The target was a DUF3253 domain-containing protein from Cyclobacteriaceae, or possibly one domain of it. Its binding site spanned helices and neighboring loops, with a hydrophobic patch bordered by polar, often acidic, side chains.

Target sequence: MSVEVLRTAIMDFCRRRKKKTFCPSEVVRQLFPQDWELFMPDIREEMMQMYREGLIELTQKGNPIDPNQNPGGPVRISGLAKPK

Starting minibinder, 93 residues: NLSKSIKGVFSFLLKRAAKEGPEAEKILTKILELAEANPGINLDDVVEVPEKELEDAKKIDKSLTKERVDAMIELVKQAAKMIKLIRRKFKKQ

A model of the two together, with the target as the first chain:
């Protein structure tokens, strides 16, 4: 199930960070400063759904991630390079 | 914990509603307070009531377009889904 609050928060980060990448933990730390670790699986699932939909870019160690596999380890999120 | 996690979502959504204006923030605040006070309440049912209140607010603040009203309703629906998720997380602990 898509969790639209998490999706909205990711897009808000993309807008604020412009061309800079960020970690998904930064998003949940903003929303849930004391309990963010509980929501790491949820934010990672939402980011992968958004990536498969073509809404964001994901990289790991600077390389694009396979959208059909769950990445092992830390990833970086960024907004799409070109707006319409 | 549970209460603080719910308040985190409220704070995030209220900040977004505040950019639309003080009446939008007041309406969203009432909806979120009802949701917090009644954990079993289905916020989809509550959304119908806010449309009437939003229409009344439009008579006072002409800057409230249908697009902005629809965006506020969408924020309420997002809150409902997230609150359900938060509650499930803390039940499994």
């Amino acid at each position: 199930m898509s969790v639209e609050v998490l999706r909205t928060a990711i897009m808000d980060f993309c807008r604020r960070r412009k061309k800079k990448t960020f970690c998904p933990s930064e998003v949940v730390r903003q929303l849930f400063p004391q309990d963010w670790e509980l929501f790491m699986p949820d934010i990672r699932e939402e980011m992968m759904q958004m990536y498969r939909e073509g809404l964001i870019e994901l990289t790991q160690k600077g390389n694009p991630i396979d959208p059909n596999q769950n990445p092992g380890g830390p990833v970086r999120i960024s907004g799409l390079a070109k707006p319409k | 914990n549970l209460s603080k996690s719910i308040k985190g979502v409220f704070s995030f959504l209220l900040k977004r509603a505040a950019k639309e204006g003080p009446e939008a923030e007041k309406i969203l605040t009432k909806i979120l307070e009802l949701a917090e006070a009644n954990p079993g309440i289905n916020l989809d049912d509550v959304v119908e009531v806010p449309e009437k209140e939003l229409e009344d607010a439009k008579k006072i603040d002409k800057s409230l377009t249908k697009e902005r009203v629809d965006a506020m309703i969408e924020l309420v629906k997002q809150a409902a889904k997230m609150i359900k998720l938060i509650r499930r997380k803390f039940k499994k602990q």

The binder initially laid helices 1 and 4 across the target's Val5, Leu31, Phe32 and Phe39. All structures and binding outcomes here came from computation rather than measurement. Each variant was made from the current lead, the best design up to that point, and compared with it. Replaced residues always belonged to the binder.

## Variant 1: position 82

The first variant had alanine in place of Met82, a helix 4 residue that lay against the target's Val5, Leu6, Phe32 and Phe39. I'd call this replacement a predicted winner for binding, and it became the current lead. Ala82 touched only Val5, while the binder's Leu85 gained contact with target Phe39. A smaller side chain may have let the helix settle more comfortably against the patch.

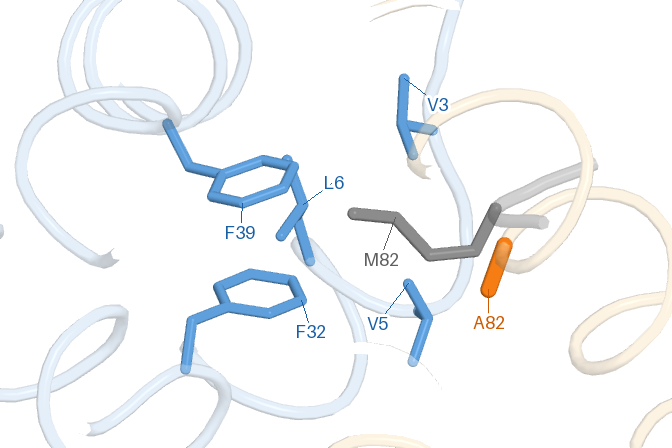
Alanine in place of Met82 near target Val5, Leu6, Phe32 and Phe39, with the old side chain gray, the new one orange and target residues blue. Here and below, any dashes link polar atoms that lie close in one sampled model; some don't hold up in repeat predictions, and the text doesn't count them.

## Variant 2: position 9

Next came leucine in place of Val9, which reached from helix 1 to the target's Phe32. With leucine, predicted binding came out weaker than for the current lead, so valine stayed. Leu9 added contact with target Val5 and a backbone hydrogen bond to Leu31, but the binder's Asn1 lost its bond to target Asp35. The extra bulk perhaps shifted the helix.

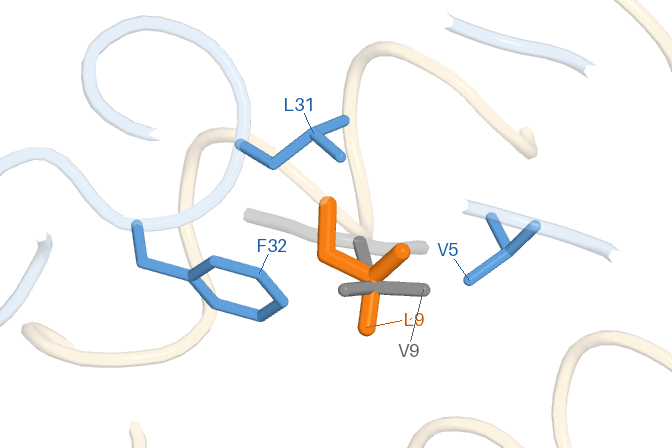
Leucine in place of Val9, with target Val5, Leu31 and Phe32.

## Variant 3: positions 4, 5, 16 and 93

This variant put serine in place of Lys4, isoleucine in place of Ser5, tyrosine in place of Arg16 and tryptophan in place of Gln93. On helix 1, Lys4 had touched target Gln34, Ser5 had met Phe32 and hydrogen-bonded to Asp35, and Arg16 had touched Thr8. The terminal Gln93 had grazed target Leu38.

With the current lead as the baseline, the set sharply lowered predicted affinity and was dropped. No reliable bound arrangement emerged, so no single replacement could be blamed.

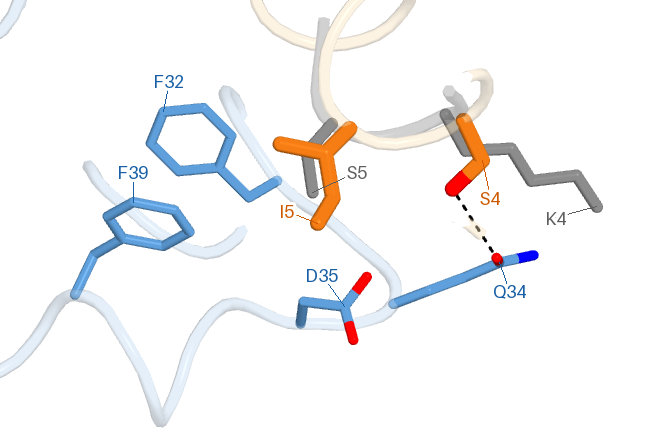
Isoleucine in place of Ser5 and serine in place of Lys4, with target Phe32, Gln34, Asp35 and Phe39.

## Variant 4: positions 1, 4, 78 and 90

Here the binder carried lysine in place of Asn1, leucine in place of Lys4 and, on helix 4, valine in place of Gln78 and arginine in place of Phe90. Their target partners had been Asp35 for Asn1, Gln34 for Lys4, Glu4 and Thr8 for Gln78, and Asp35 and Leu38 for Phe90.

I'd call the combination a heavy loser for predicted binding, and it was discarded. The binder could not be placed with confidence, which left the cause open.

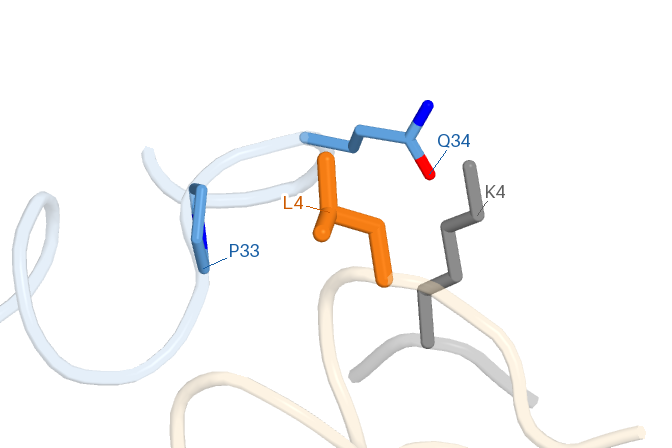
Leucine in place of Lys4, with target Pro33 and Gln34.

## Variant 5: positions 5 and 85

Aspartate in place of Ser5 came with methionine in place of Leu85. The serine had contacted target Phe32 and Asp35, and the leucine, on helix 4, Val3 and Phe39. With this pair, modelled binding came out stronger than for the current lead, and both were kept.

Asp5 hydrogen-bonded to the backbone of target Gln34 and Asp35, Met85 lay against target Phe32 and Phe39, and the binder's Val9 gained a backbone bond to target Leu31. Carboxylates pair well with backbone NH groups, which may have outweighed repulsion from Asp35, and flexible methionine suits aromatic rings. Either replacement could have supplied the gain.

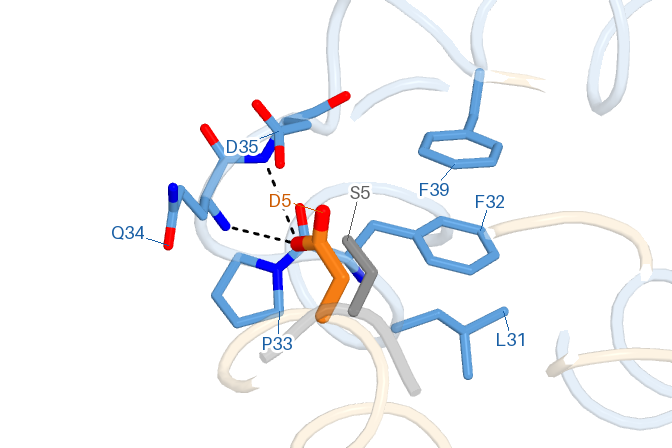
Aspartate in place of Ser5, with target Phe32, Pro33, Gln34 and Asp35.

## Variant 6: positions 12, 16 and 88

This variant had isoleucine in place of Phe12, alanine in place of Arg16 and serine in place of Arg88. From helix 1, Phe12 had covered target Val5, Thr8, Ala9, Asp12 and Leu31, and Arg16 had formed a salt bridge with Asp12. Arg88, on helix 4, had touched target Met1.

Against the current lead, the replacements lowered predicted affinity and were set aside. Ile12 reached target Gln30 but lost Val5 and Asp12, while the other two made no lasting contact. Losing the broad ring plausibly hurt, though it was not tested alone; the binder's Lys15 took over the salt bridge.

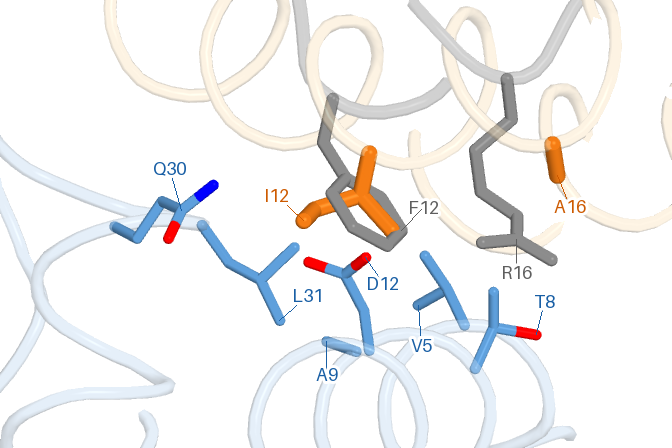
Isoleucine in place of Phe12 and alanine in place of Arg16, with target Val5, Thr8, Ala9, Asp12, Gln30 and Leu31.

## Variant 7: position 9

Threonine went in place of Val9, which rested on the target's Leu31 and Phe32. I'd call it a predicted loser for binding, and the current lead stood. Thr9 kept the backbone bond to Leu31 and added another hydrogen bond there, but lost the hydrophobic packing. Threonine is shaped like valine with a hydroxyl for one methyl, so polarity probably carried the cost in this setting.

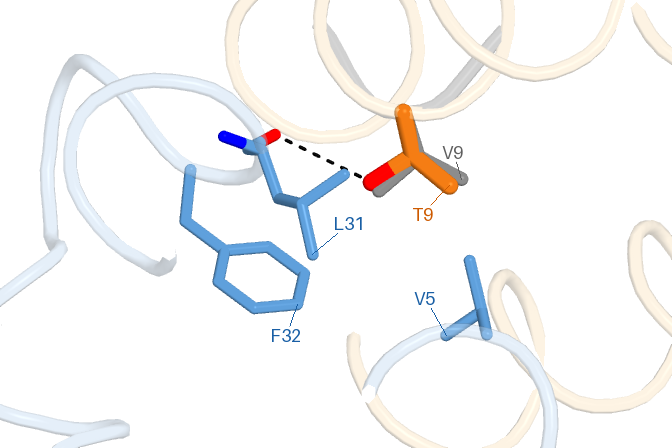
Threonine in place of Val9, with target Val5, Leu31 and Phe32.

## Variant 8: position 90

Methionine went in place of Phe90, which touched target Asp35 and Leu38 from late in helix 4. With methionine, computed binding came out stronger than for the current lead, and it was carried forward. Met90 touched only Asp35, and the binder's Asn1, Lys4 and Ile86 also lost contacts. A flexible chain may have fitted this edge better, but the contacts did not explain the gain.

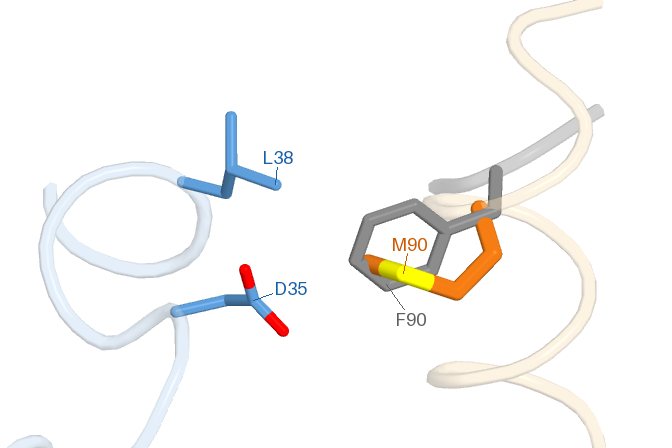
Methionine in place of Phe90, with target Asp35 and Leu38.

## Variant 9: position 1

This variant had serine in place of Asn1, the loop residue that began the chain and by now had no stable target partner. The replacement kept predicted affinity about level with the current lead and was not adopted. Serine found no partner either, which probably explained the indifference.

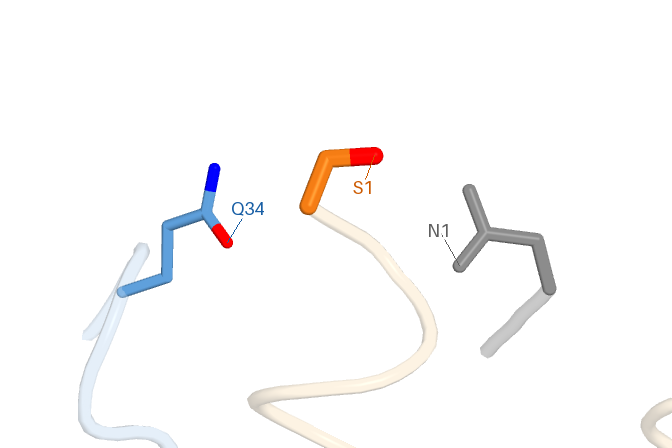
Serine in place of Asn1 near target Gln34, with the old binder laid onto the new pose.

## Variant 10: position 78

Serine went in place of Gln78, which leaned on target Glu4 and hydrogen-bonded to Thr8. I'd call this a loser for predicted binding, so glutamine remained. Ser78 only brushed Glu4, and the salt bridge from binder Arg16 to target Asp12 disappeared. Serine was apparently too short to reach Thr8.

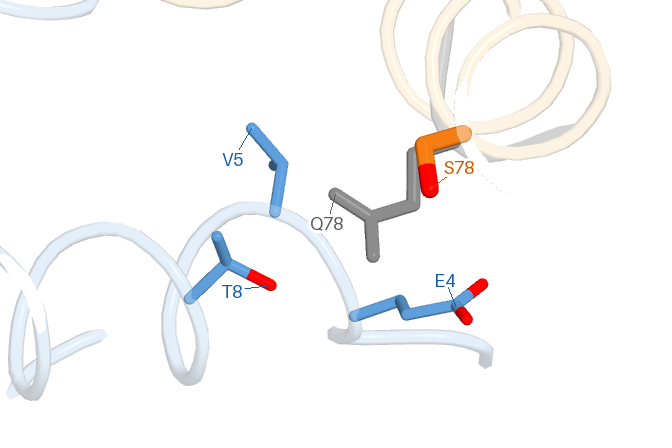
Serine in place of Gln78, with target Glu4, Val5 and Thr8.

## Variant 11: positions 1, 19 and 92

Serine in place of Asn1 returned, alongside glutamate in place of Lys19 on helix 1 and glutamine in place of Lys92 on helix 4. Lys19 had sat near the target's similarly charged Arg15, while the others had no regular partner. With these replacements, predicted binding came out stronger than for the current lead, and all three were kept.

None of the new residues held a lasting contact. Relief of repulsion near Arg15 was a plausible reason, since Ser1 alone had been neutral, but Gln92 could also have contributed.

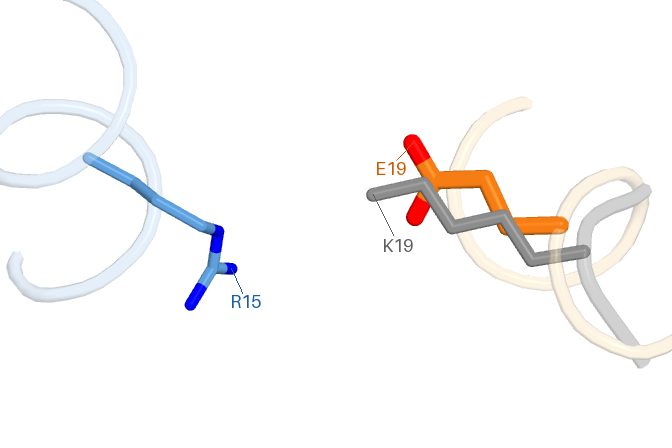
Glutamate in place of Lys19, with target Arg15.

## Variant 12: positions 5, 13 and 86

The replacements were glutamate in place of Asp5, isoleucine in place of Leu13 and histidine in place of Ile86. Asp5 had held the target backbone at Gln34 and Asp35, Leu13 on helix 1 had touched target Val5, and Ile86 on helix 4 had touched target Phe32.

Relative to the current lead, they greatly lowered predicted affinity, and none was retained. Glu5 and Ile13 lost touch with the target, and binder Val9 let go of Leu31, although His86 met target Phe32, Phe39 and Asp35. Glutamate's extra length may have spoiled the fit to the loop, though its effect was not isolated.

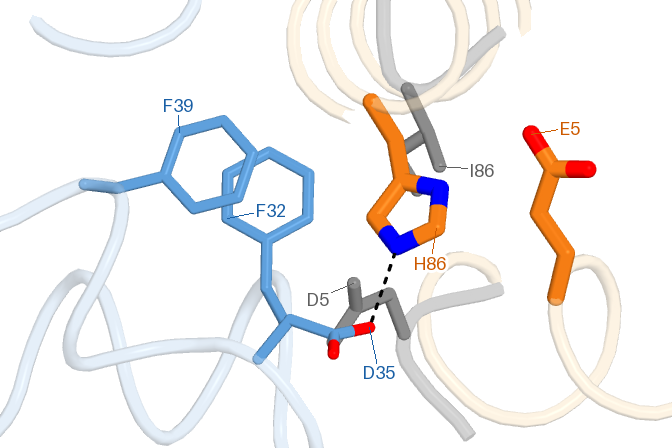
Glutamate in place of Asp5 and histidine in place of Ile86 near target Phe32, Asp35 and Phe39, with the old binder laid onto the new pose.

## Variant 13: positions 78 and 90

Asparagine in place of Gln78 accompanied tryptophan in place of Met90. The glutamine had contacted target Glu4 and Thr8, and the methionine Asp35. I'd call the pair a predicted loser by a wide margin, and it was dropped. Trp90 hydrogen-bonded to Asp35, but Asn78 lost the Thr8 bond and binder Arg16 lost its salt bridge. As with serine, position 78 seemed to lack reach, and tryptophan's bulk may have added to the cost.

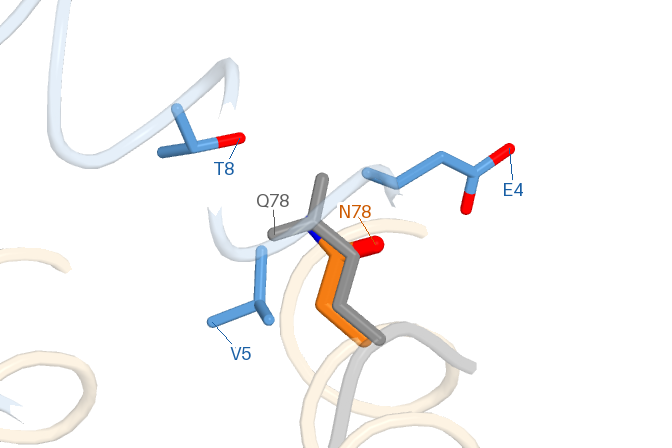
Asparagine in place of Gln78, with target Glu4, Val5 and Thr8.

## Variant 14: positions 4, 38, 43 and 50

This variant combined alanine in place of Lys4, aspartate in place of Asn38 in a loop and, on helix 3, methionine in place of Leu43 and leucine in place of Pro50. Only Lys4 had reached the target, skimming Pro33 and Gln34.

With all four, modelled binding came out stronger, making this the current lead. Ala4 sat against target Gln34, while the others stayed off the interface. A snugger fit at the loop or an effect on the binder's own fold could have been responsible.

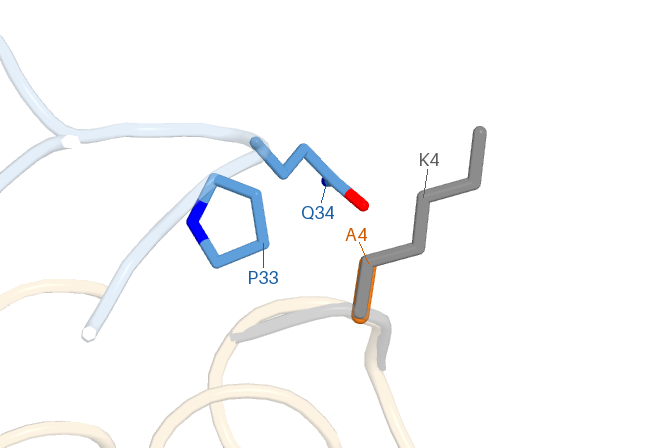
Alanine in place of Lys4, with target Pro33 and Gln34.

## Variant 15: positions 8 and 12

Helix 1 received alanine in place of Gly8 and asparagine in place of Phe12. The glycine had grazed target Gln30, Leu31 and Pro33, and the ring had spanned Val5, Thr8, Ala9, Asp12 and Leu31. With the current lead as the baseline, the pair steeply lowered expected affinity and was rejected. No dependable complex emerged. Loss of the hydrophobic ring was a likely cause, though crowding at position 8 was also possible.

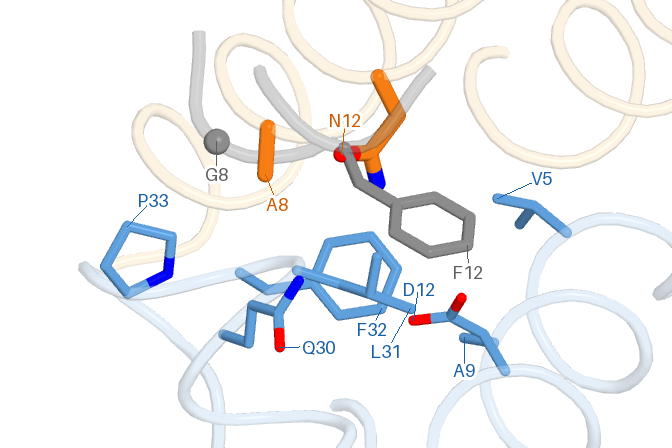
Asparagine in place of Phe12 and alanine in place of Gly8 near target Val5, Ala9, Leu31 and Pro33, with the variant laid onto the earlier design's pose.

## Variant 16: position 72

Isoleucine went in place of Met72, a helix 4 residue without a consistent target contact. I'd call it neutral for predicted binding, and methionine stayed. Binder Leu13 regained contact with target Val5, but Ile72 remained outside the interface, which was probably why little changed.

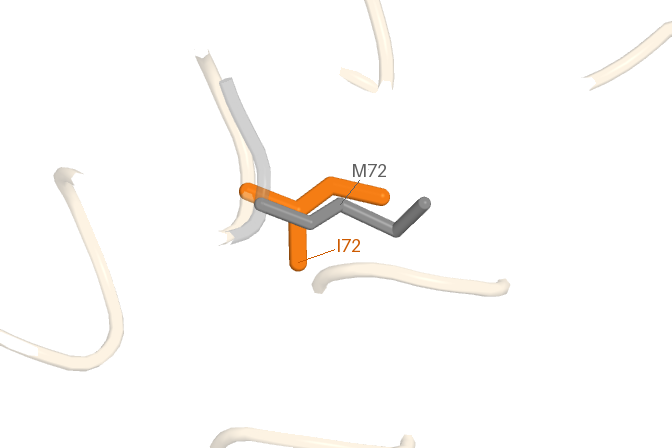
Isoleucine in place of Met72, with no target residue near enough to draw.

## Variant 17: position 82

Phenylalanine went in place of Ala82, which touched target Val5. With the ring, predicted binding came out weaker than for the current lead, so alanine was retained. Phe82 reached target Val5, Leu31 and Phe32, but the binder's Phe12 lost Val5 and its Gln78 lost the bond to Thr8. Together with the earlier methionine, this suggested that bulk here interfered with neighboring contacts.

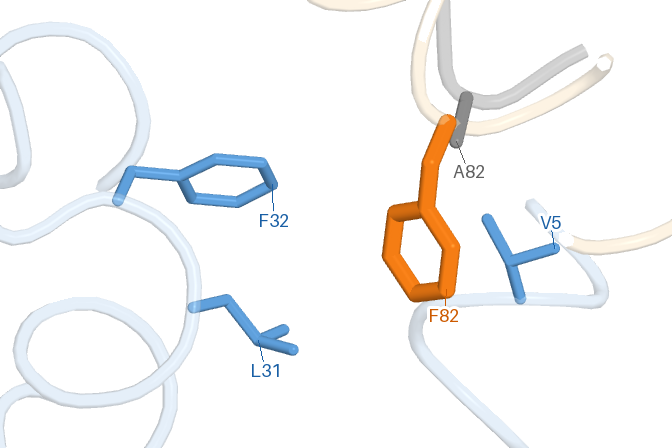
Phenylalanine in place of Ala82, with target Val5, Leu31 and Phe32.

## Variant 18: positions 9 and 16

Threonine in place of Val9 was paired with leucine in place of Arg16. The valine had rested on target Leu31 and Phe32, while the arginine had touched Thr8 and bridged to Asp12. The pair kept predicted affinity near the current lead's baseline and was not adopted.

Thr9 again traded packing for a hydrogen bond, Leu16 hardly reached the target, and binder Lys15 took over the bridge. Leucine or the intervening replacements may have offset threonine's earlier cost, but the contacts did not settle this.

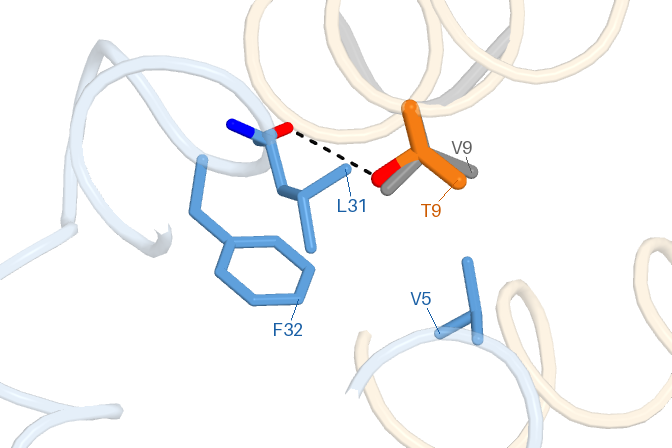
Threonine in place of Val9, beside target Val5, Leu31 and Phe32.

## The resulting design

Variant 14 was the best overall, with a confidently modelled interface and far better predicted binding than the start. It carried Ser1, Ala4, Asp5, Glu19, Asp38, Met43, Leu50, Ala82, Met85, Met90 and Gln92.

Final sequence: SLSADIKGVFSFLLKRAAEEGPEAEKILTKILELAEADPGINMDDVVEVLEKELEDAKKIDKSLTKERVDAMIELVKQAAKAIKMIRRKMKQQ

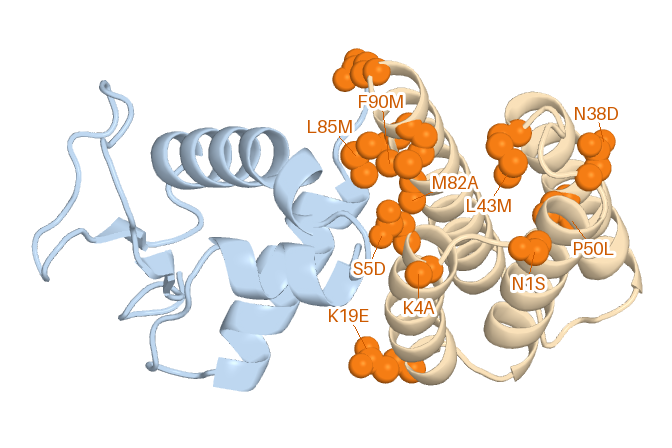
The whole final complex, with the target pale blue, the binder pale orange and side chains that differ from the start as orange spheres.

The predictions favored a binder that covered the target's hydrophobic patch without crowding it. On helix 1, that meant an aromatic ring at position 12 and a compact valine at 9, against target Leu31 and Phe32. On helix 4, it meant a small residue at 82 over target Val5, hydrophobic chains at 85 and 86 beside Phe32, and methionine rather than a ring at 90.

Around the patch, they favored polar groups of suitable length: aspartate at 5 for the target's loop backbone, and glutamine at 78 for its Thr8. In the final model, binder Arg16, Glu19, Lys81 and Lys89 paired with target Asp12, Arg15, Glu4 and Asp42, respectively, though none was tested alone and Arg16 appeared replaceable.

The predictions argued against bulk at 82, leucine at 9 and shorter chains at 78, and gave no reason to prefer threonine at 9. Less certainly, because other replacements came along, they also disfavored lengthening Asp5 or removing the ring of Phe12.